User: Which surface of the target does this nanobody cover? The target is a bacterial UPF0033 domain-containing protein.

Target sequence: MSEATVKEVLDITGDTCPITFVKTKIKLEQLEPGEVLEVILRGGEPLQNVPRSVKSEGHQVLKLEQLGDGRYKLLIRRGAD

Starting nanobody: EVQLVESGGGVVQPGGSLRLSCAASGFTYPPPLSYWYRQAAGIERELIASIDTGDNTYYVDSVKGRFTISRDNSENTMYLQMNSLRAEDTGLYYCAKWVFVYNEEYGDYDIYDYWGQGTLVTVSS

Model: It covers a target helix carrying L47, Q48, P51, R52 and K55, the neighbouring strands with Q60 to Q66 and Y72, and loops around G44 and G70. Numbering runs sequentially along each chain, with no antibody scheme. The structures and the binding verdicts drawn from them are all computed, not measured.

User: Binder W98, in CDR3, rests against target L47, Q48 and R52. What is your verdict on W98L: a help, a hindrance, or neither?

Model: A predicted help, so this variant becomes the current lead. Leucine only grazes those residues, while binder I111 gains contact with target V61. Removing a bulky ring may let the loop settle better.

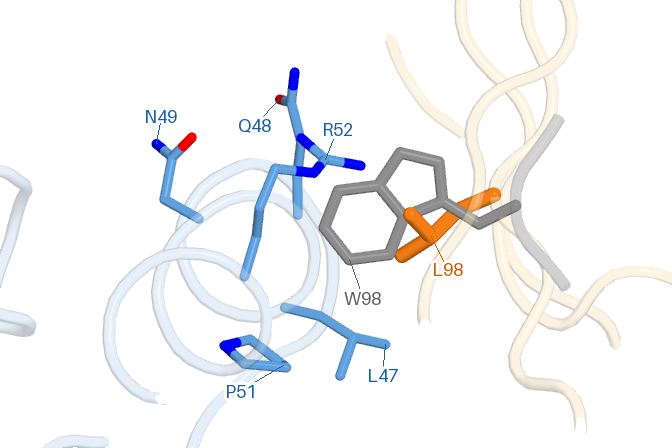
W98L beside target L47, Q48, P51 and R52, with the old side chain gray, the new one orange and the target's residues blue. Throughout, dashed lines are the polar contacts of just the one model drawn; only those that persist from model to model count as bonds in the text.

User: CDR3's D108 forms a salt bridge with target K55 and touches Q60. Is D108T an upgrade or a downgrade on the current lead?

Model: A predicted downgrade, so aspartate stays. Threonine still touches Q60, but the salt bridge goes, as do binder Y106's backbone hydrogen bond to target Q60 and binder I111's contact with target V61. The missing charge is the likely cause.

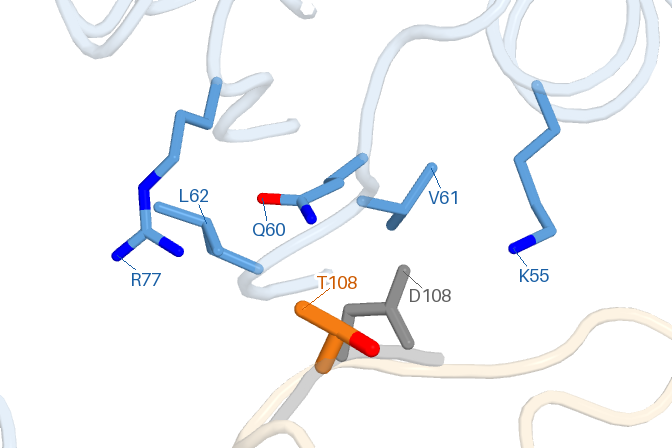
D108T with target K55, Q60 and V61.

User: CDR3's Y109 lies against target V61 and L62, and its backbone hydrogen-bonds to K55 and V61. Does Y109Q raise, lower or preserve binding?

Model: Lowers it, in the prediction. Glutamine keeps those contacts and adds a hydrogen bond to target L62's backbone, but binder Y37, D110 and I111 lose contacts with target Q48, K55 and V61, respectively. Tyrosine may help position the rest of the interface.

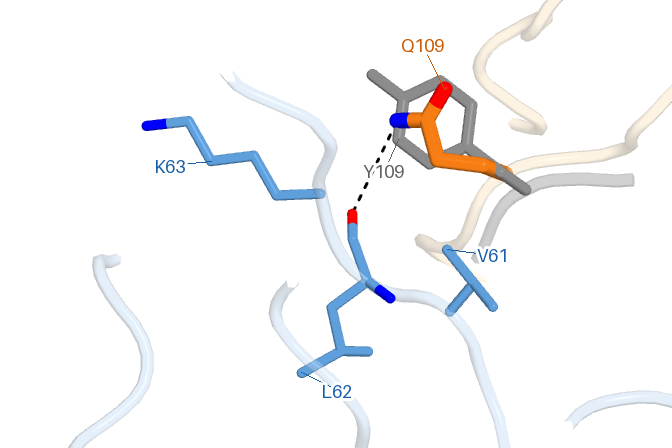
Y109Q with target V61, L62 and K63.

User: CDR3's F100 nestles among target P51, V61 and L64. Would F100A help or hurt the interaction?

Model: It is predicted to hurt badly. No reliable bound arrangement emerges, so the new contacts are unknown. Alanine is probably much too small to cover this hydrophobic patch between helix and strand.

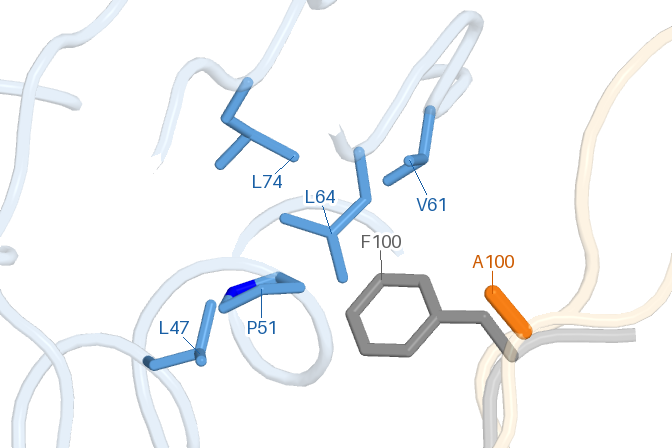
F100A with target P51, V61 and L64.

User: CDR3's I111 touches target P51, K55 and V61. Is I111V a help, a hindrance, or neither?

Model: A hindrance, as modelled. Valine keeps only P51. Elsewhere, binder L98 gains contact with target Q48, while binder L47 and N56 lose target E45 and G70. Isoleucine's extra carbon seems to supply useful reach.

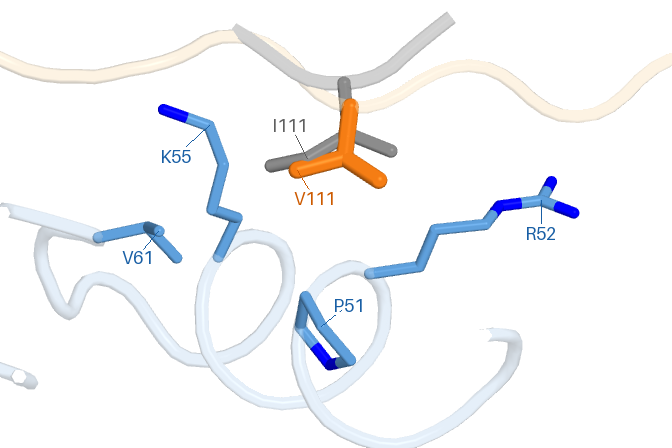
I111V with target P51, K55 and V61.

User: S50, in CDR2, only brushes target G44. Is S50A an upgrade or a downgrade?

Model: A computed downgrade, so serine stays. Alanine brushes G44 in the same way, and the contacts do not explain the drop.

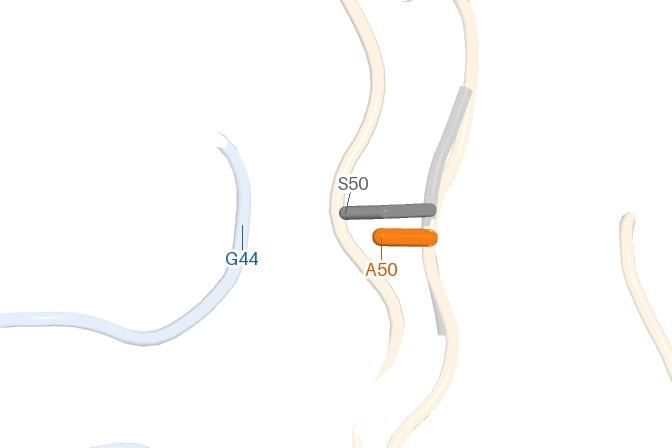
S50A with target G44.

User: Consider L33M in CDR1, where the current lead's leucine touches target L47. Does it raise, lower or preserve binding?

Model: Raises it, by prediction, making W98L+L33M the current lead. Methionine keeps target L47 and also reaches G43 and Y72. Its longer, flexible chain probably follows this surface better than branched leucine does.

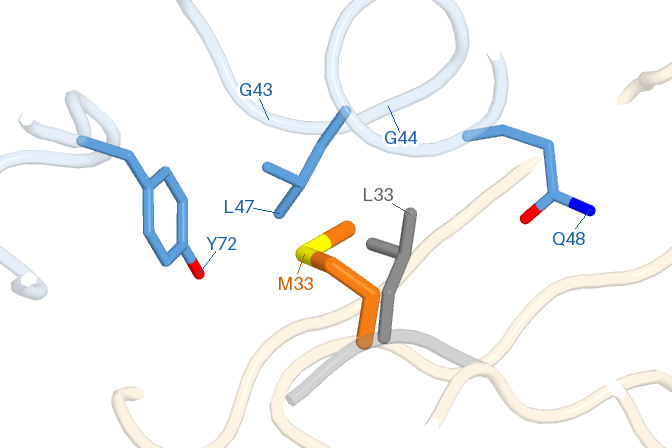
L33M with target G43, L47 and Y72.

User: Back to binder D108, paired with target K55 and touching Q60. Would D108N help or hurt?

Model: Hurt, the prediction says. Asparagine still touches Q60, but the salt bridge and binder Y106's backbone hydrogen bond disappear. Because asparagine is close to aspartate in shape, this points to the charge.

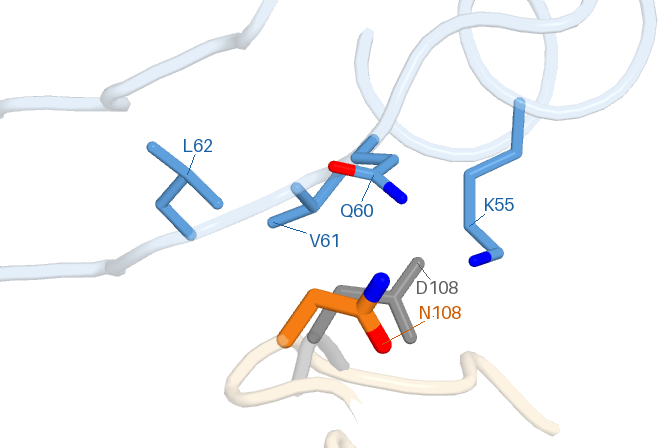
D108N with target K55 and Q60.

User: CDR3's D113 makes a salt bridge with target R52. What is your verdict on D113W?

Model: A major predicted hindrance. Tryptophan gives up the bridge and leans on target Q48, while binder L47 and N56 pick up target G44 and D69. Such a large ring may fit poorly beside these polar helix residues and shift the binder.

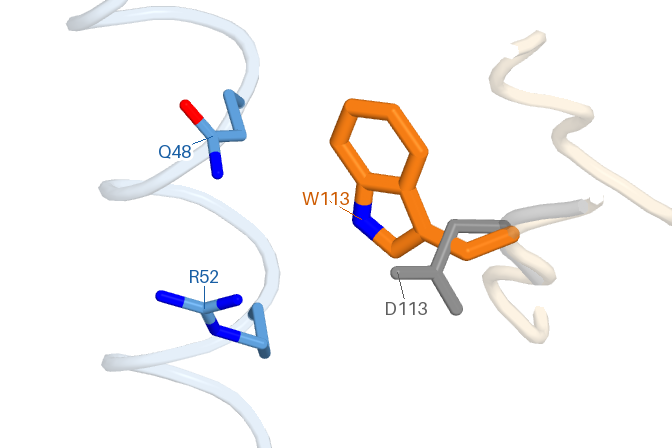
D113W with target Q48 and R52.

User: CDR3's D110 also pairs with target K55. Is the D110W variant an upgrade or a downgrade?

Model: A steep predicted downgrade, with no trustworthy placement on the target. Lost charge, added bulk or both could be responsible, and this swap cannot separate them.

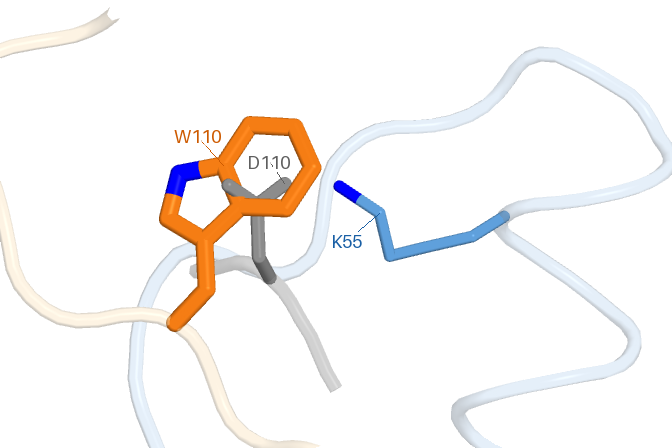
D110W laid onto the earlier design's pose, beside target K55.

User: Consider D108E, again replacing the binder aspartate that meets target K55 and Q60. Does it raise, lower or preserve binding?

Model: Roughly preserves it in the model, and the current lead keeps aspartate. Glutamate retains both contacts. Binder Y106 loses its hydrogen bond and D110 its salt bridge, while I111 gains target R52. Set beside threonine and asparagine, this suggests that negative charge is what counts at 108.

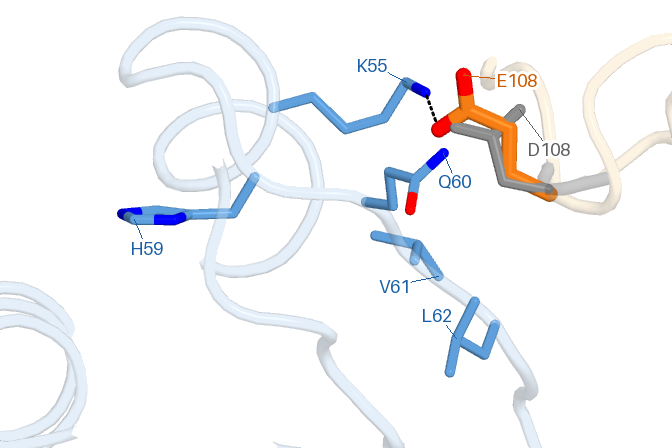
D108E with target K55, H59 and Q60.

User: Binder F100 covers target P51, V61 and L64. Would F100M help or hurt?

Model: It is expected to hurt. Methionine reaches only L64, and binder Y35 loses a hydrogen bond to target G44's backbone. The loss is milder than with alanine, suggesting that a hydrophobic chain partly stands in for the broad ring.

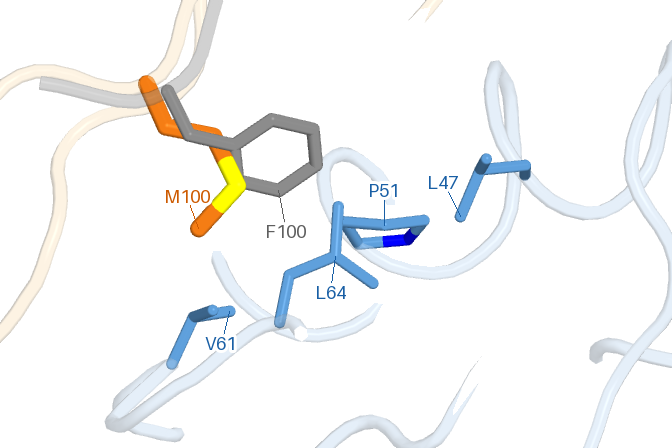
F100M with target P51, V61 and L64.

User: CDR2's N56 sits against target G70. Is N56V a help, a hindrance, or neither?

Model: Neither, really, as computed, so it is not carried forward. Valine sits against G70 too, and this loop contact apparently does not need a polar side chain.

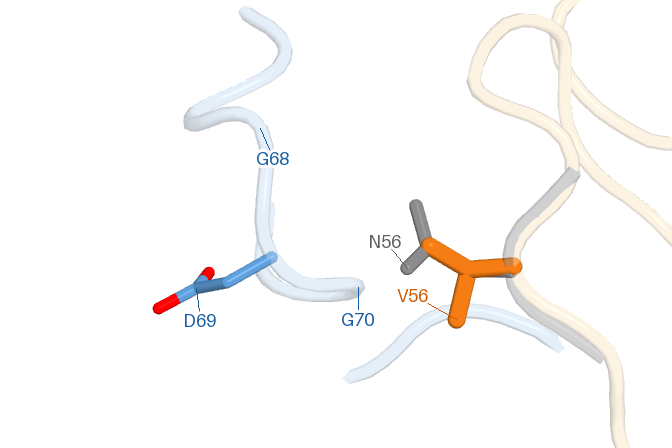
N56V with target G68, D69 and G70.

User: CDR2's D52 hydrogen-bonds to target Y72. Is D52L an upgrade or a downgrade?

Model: A large predicted downgrade. Leucine touches target G43 and Y72 but cannot make that bond. Binder M33 loses both of those residues, and binder Y35 loses its bond to target G44. Leucine probably removes a polar anchor and crowds its neighbours as well.

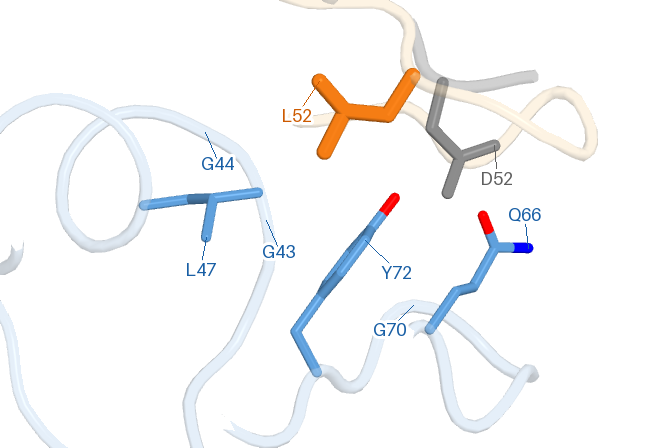
D52L with target G43, G44 and Y72.

User: CDR1's P31 has no consistent contact with the target. Does P31S raise, lower or preserve binding?

Model: Predicted binding is about the same, and proline stays. Serine finds no lasting partner either, which probably explains the tolerance.

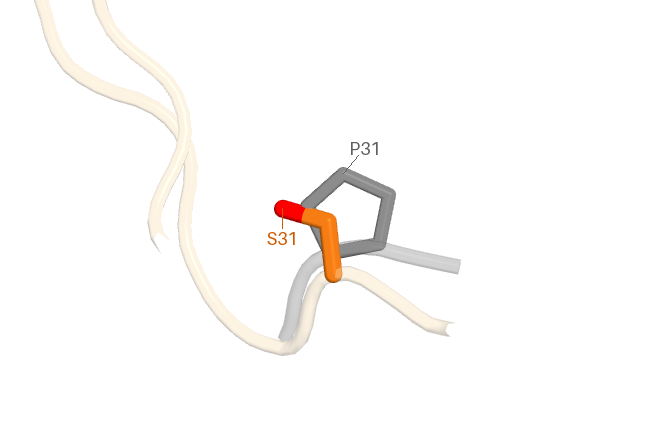
P31S, with no target residue near enough to be drawn.

User: Next door, binder P32 touches target L64. Would P32V help or hurt?

Model: Help, and greatly, according to the prediction. The current lead becomes W98L+L33M+P32V. Valine also touches L64, so the contacts alone do not explain the gain. It may fit that hydrophobic side chain better, or free the backbone from proline's constraint.

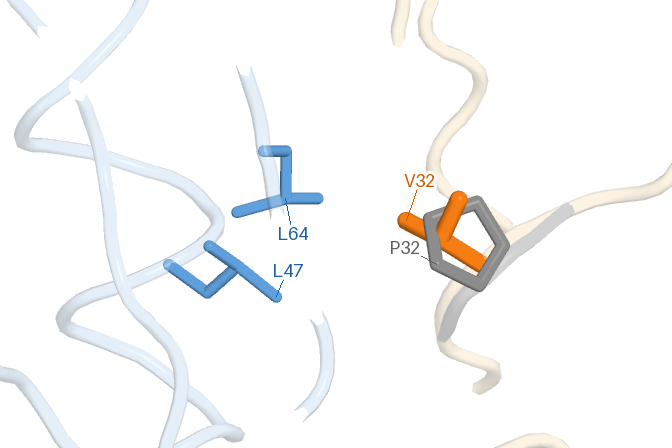
P32V with target L47 and L64.

User: Binder L98 now rests against target L47 and Q48. Could you give me your verdict on L98Y?

Model: A severe hindrance, as modelled. Tyrosine touches and hydrogen-bonds to target Q48 but loses target L47. Binder Y37 and D113 each lose a contact with Q48, and binder I111 loses target V61. Like tryptophan, tyrosine seems too bulky here, even with a new hydrogen bond.

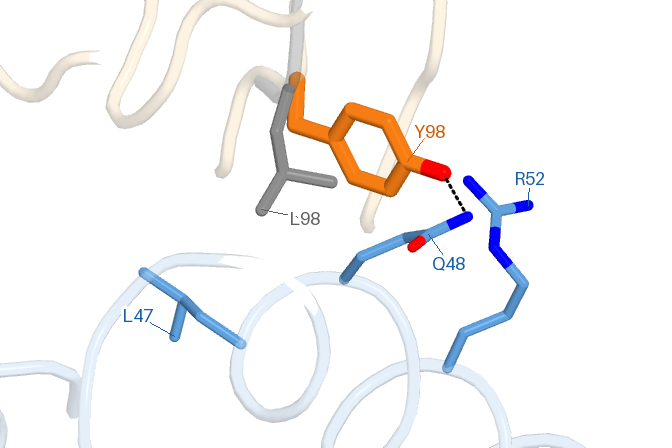
L98Y with target L47, Q48 and R52.

User: In the current lead, binder D52 hydrogen-bonds to target Q66 and Y72. Is D52N an upgrade or a downgrade?

Model: A predicted downgrade. Asparagine keeps the bond to Y72 but loses Q66, although binder N56 gains one to target G70's backbone. Aspartate accepts hydrogen bonds through both side-chain oxygens, a role that asparagine probably fills only in part and leucine cannot fill.

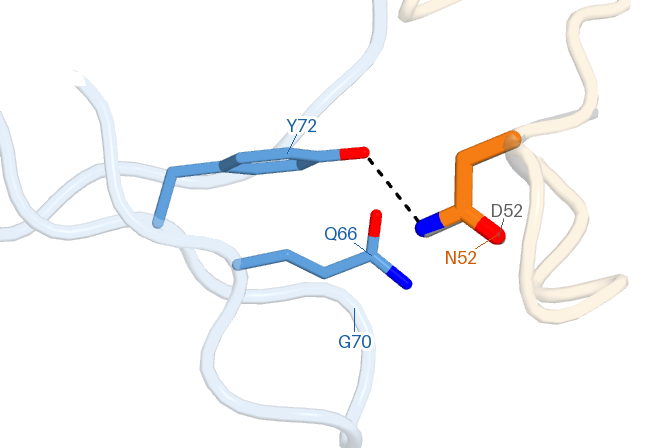
D52N with target Q66, G70 and Y72.

User: Binder D113 now hydrogen-bonds to target Q48 as well as pairing with R52. Does D113S raise, lower or preserve binding?

Model: Preserves it, near enough, in the prediction, so aspartate stays. Serine keeps the Q48 bond without the salt bridge. Binder Y35 gains a bond to Q48's backbone and binder I111 reaches R52, while binder Y37 and L98 lose their packing against Q48. The bridge looks dispensable, so tryptophan's penalty more likely reflects bulk or lost polarity.

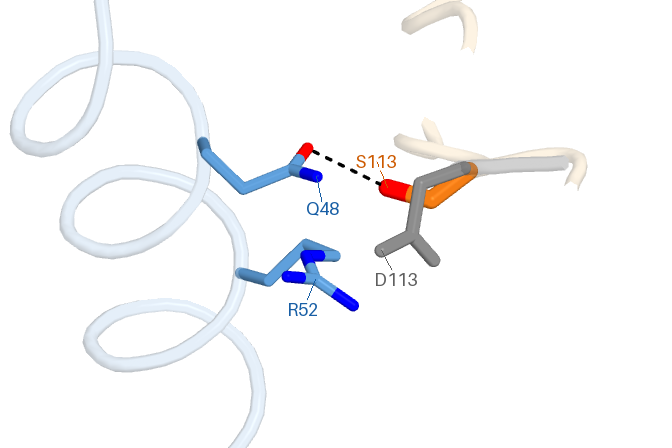
D113S with target Q48 and R52.

User: Which variant comes out best overall?

Model: W98L+L33M+P32V, which has a confidently modelled interface and is predicted to bind far better than the starting nanobody.

Its sequence: EVQLVESGGGVVQPGGSLRLSCAASGFTYPPVMSYWYRQAAGIERELIASIDTGDNTYYVDSVKGRFTISRDNSENTMYLQMNSLRAEDTGLYYCAKLVFVYNEEYGDYDIYDYWGQGTLVTVSS

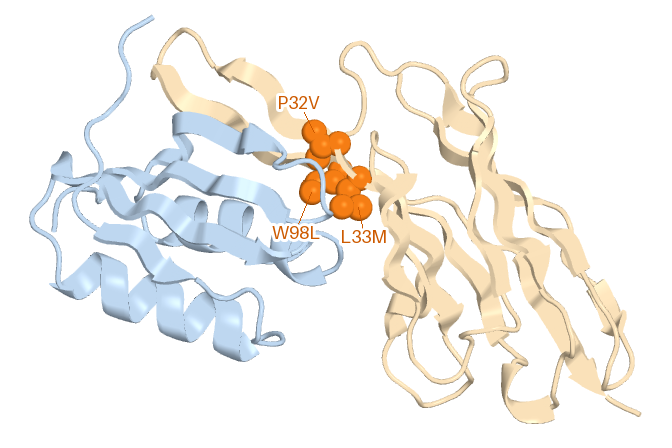
The whole final complex, with the target pale blue, the binder pale orange and the side chains from W98L+L33M+P32V as orange spheres.

User: What does this target want from a binder?

Model: The predictions favor closely fitted hydrophobic side chains across its helix and strands. In CDR3, that means the ring of F100 over target P51, V61 and L64, the full reach of I111 beside it, and a modestly sized L98 against target L47 and Q48. In CDR1, they favor V32 against target L64 and flexible M33 toward target G43 and Y72.

Around that core, they favor an acidic residue at binder 108 for target K55, and aspartate at binder 52 for target Q66 and Y72. They also support keeping binder Y109 along the target strand, D110 near target K55, and a small polar residue at binder 113 for target Q48. Binder positions 31 and 56 tolerate the swaps tried, while serine is preferred to alanine at 50 for no evident reason.

They disfavor trimming binder F100 or I111, neutralizing D52 or D108, and placing large aromatic rings at 98, 110 or 113. An extra hydrogen bond is no assurance of better predicted binding when neighbouring contacts are lost in exchange.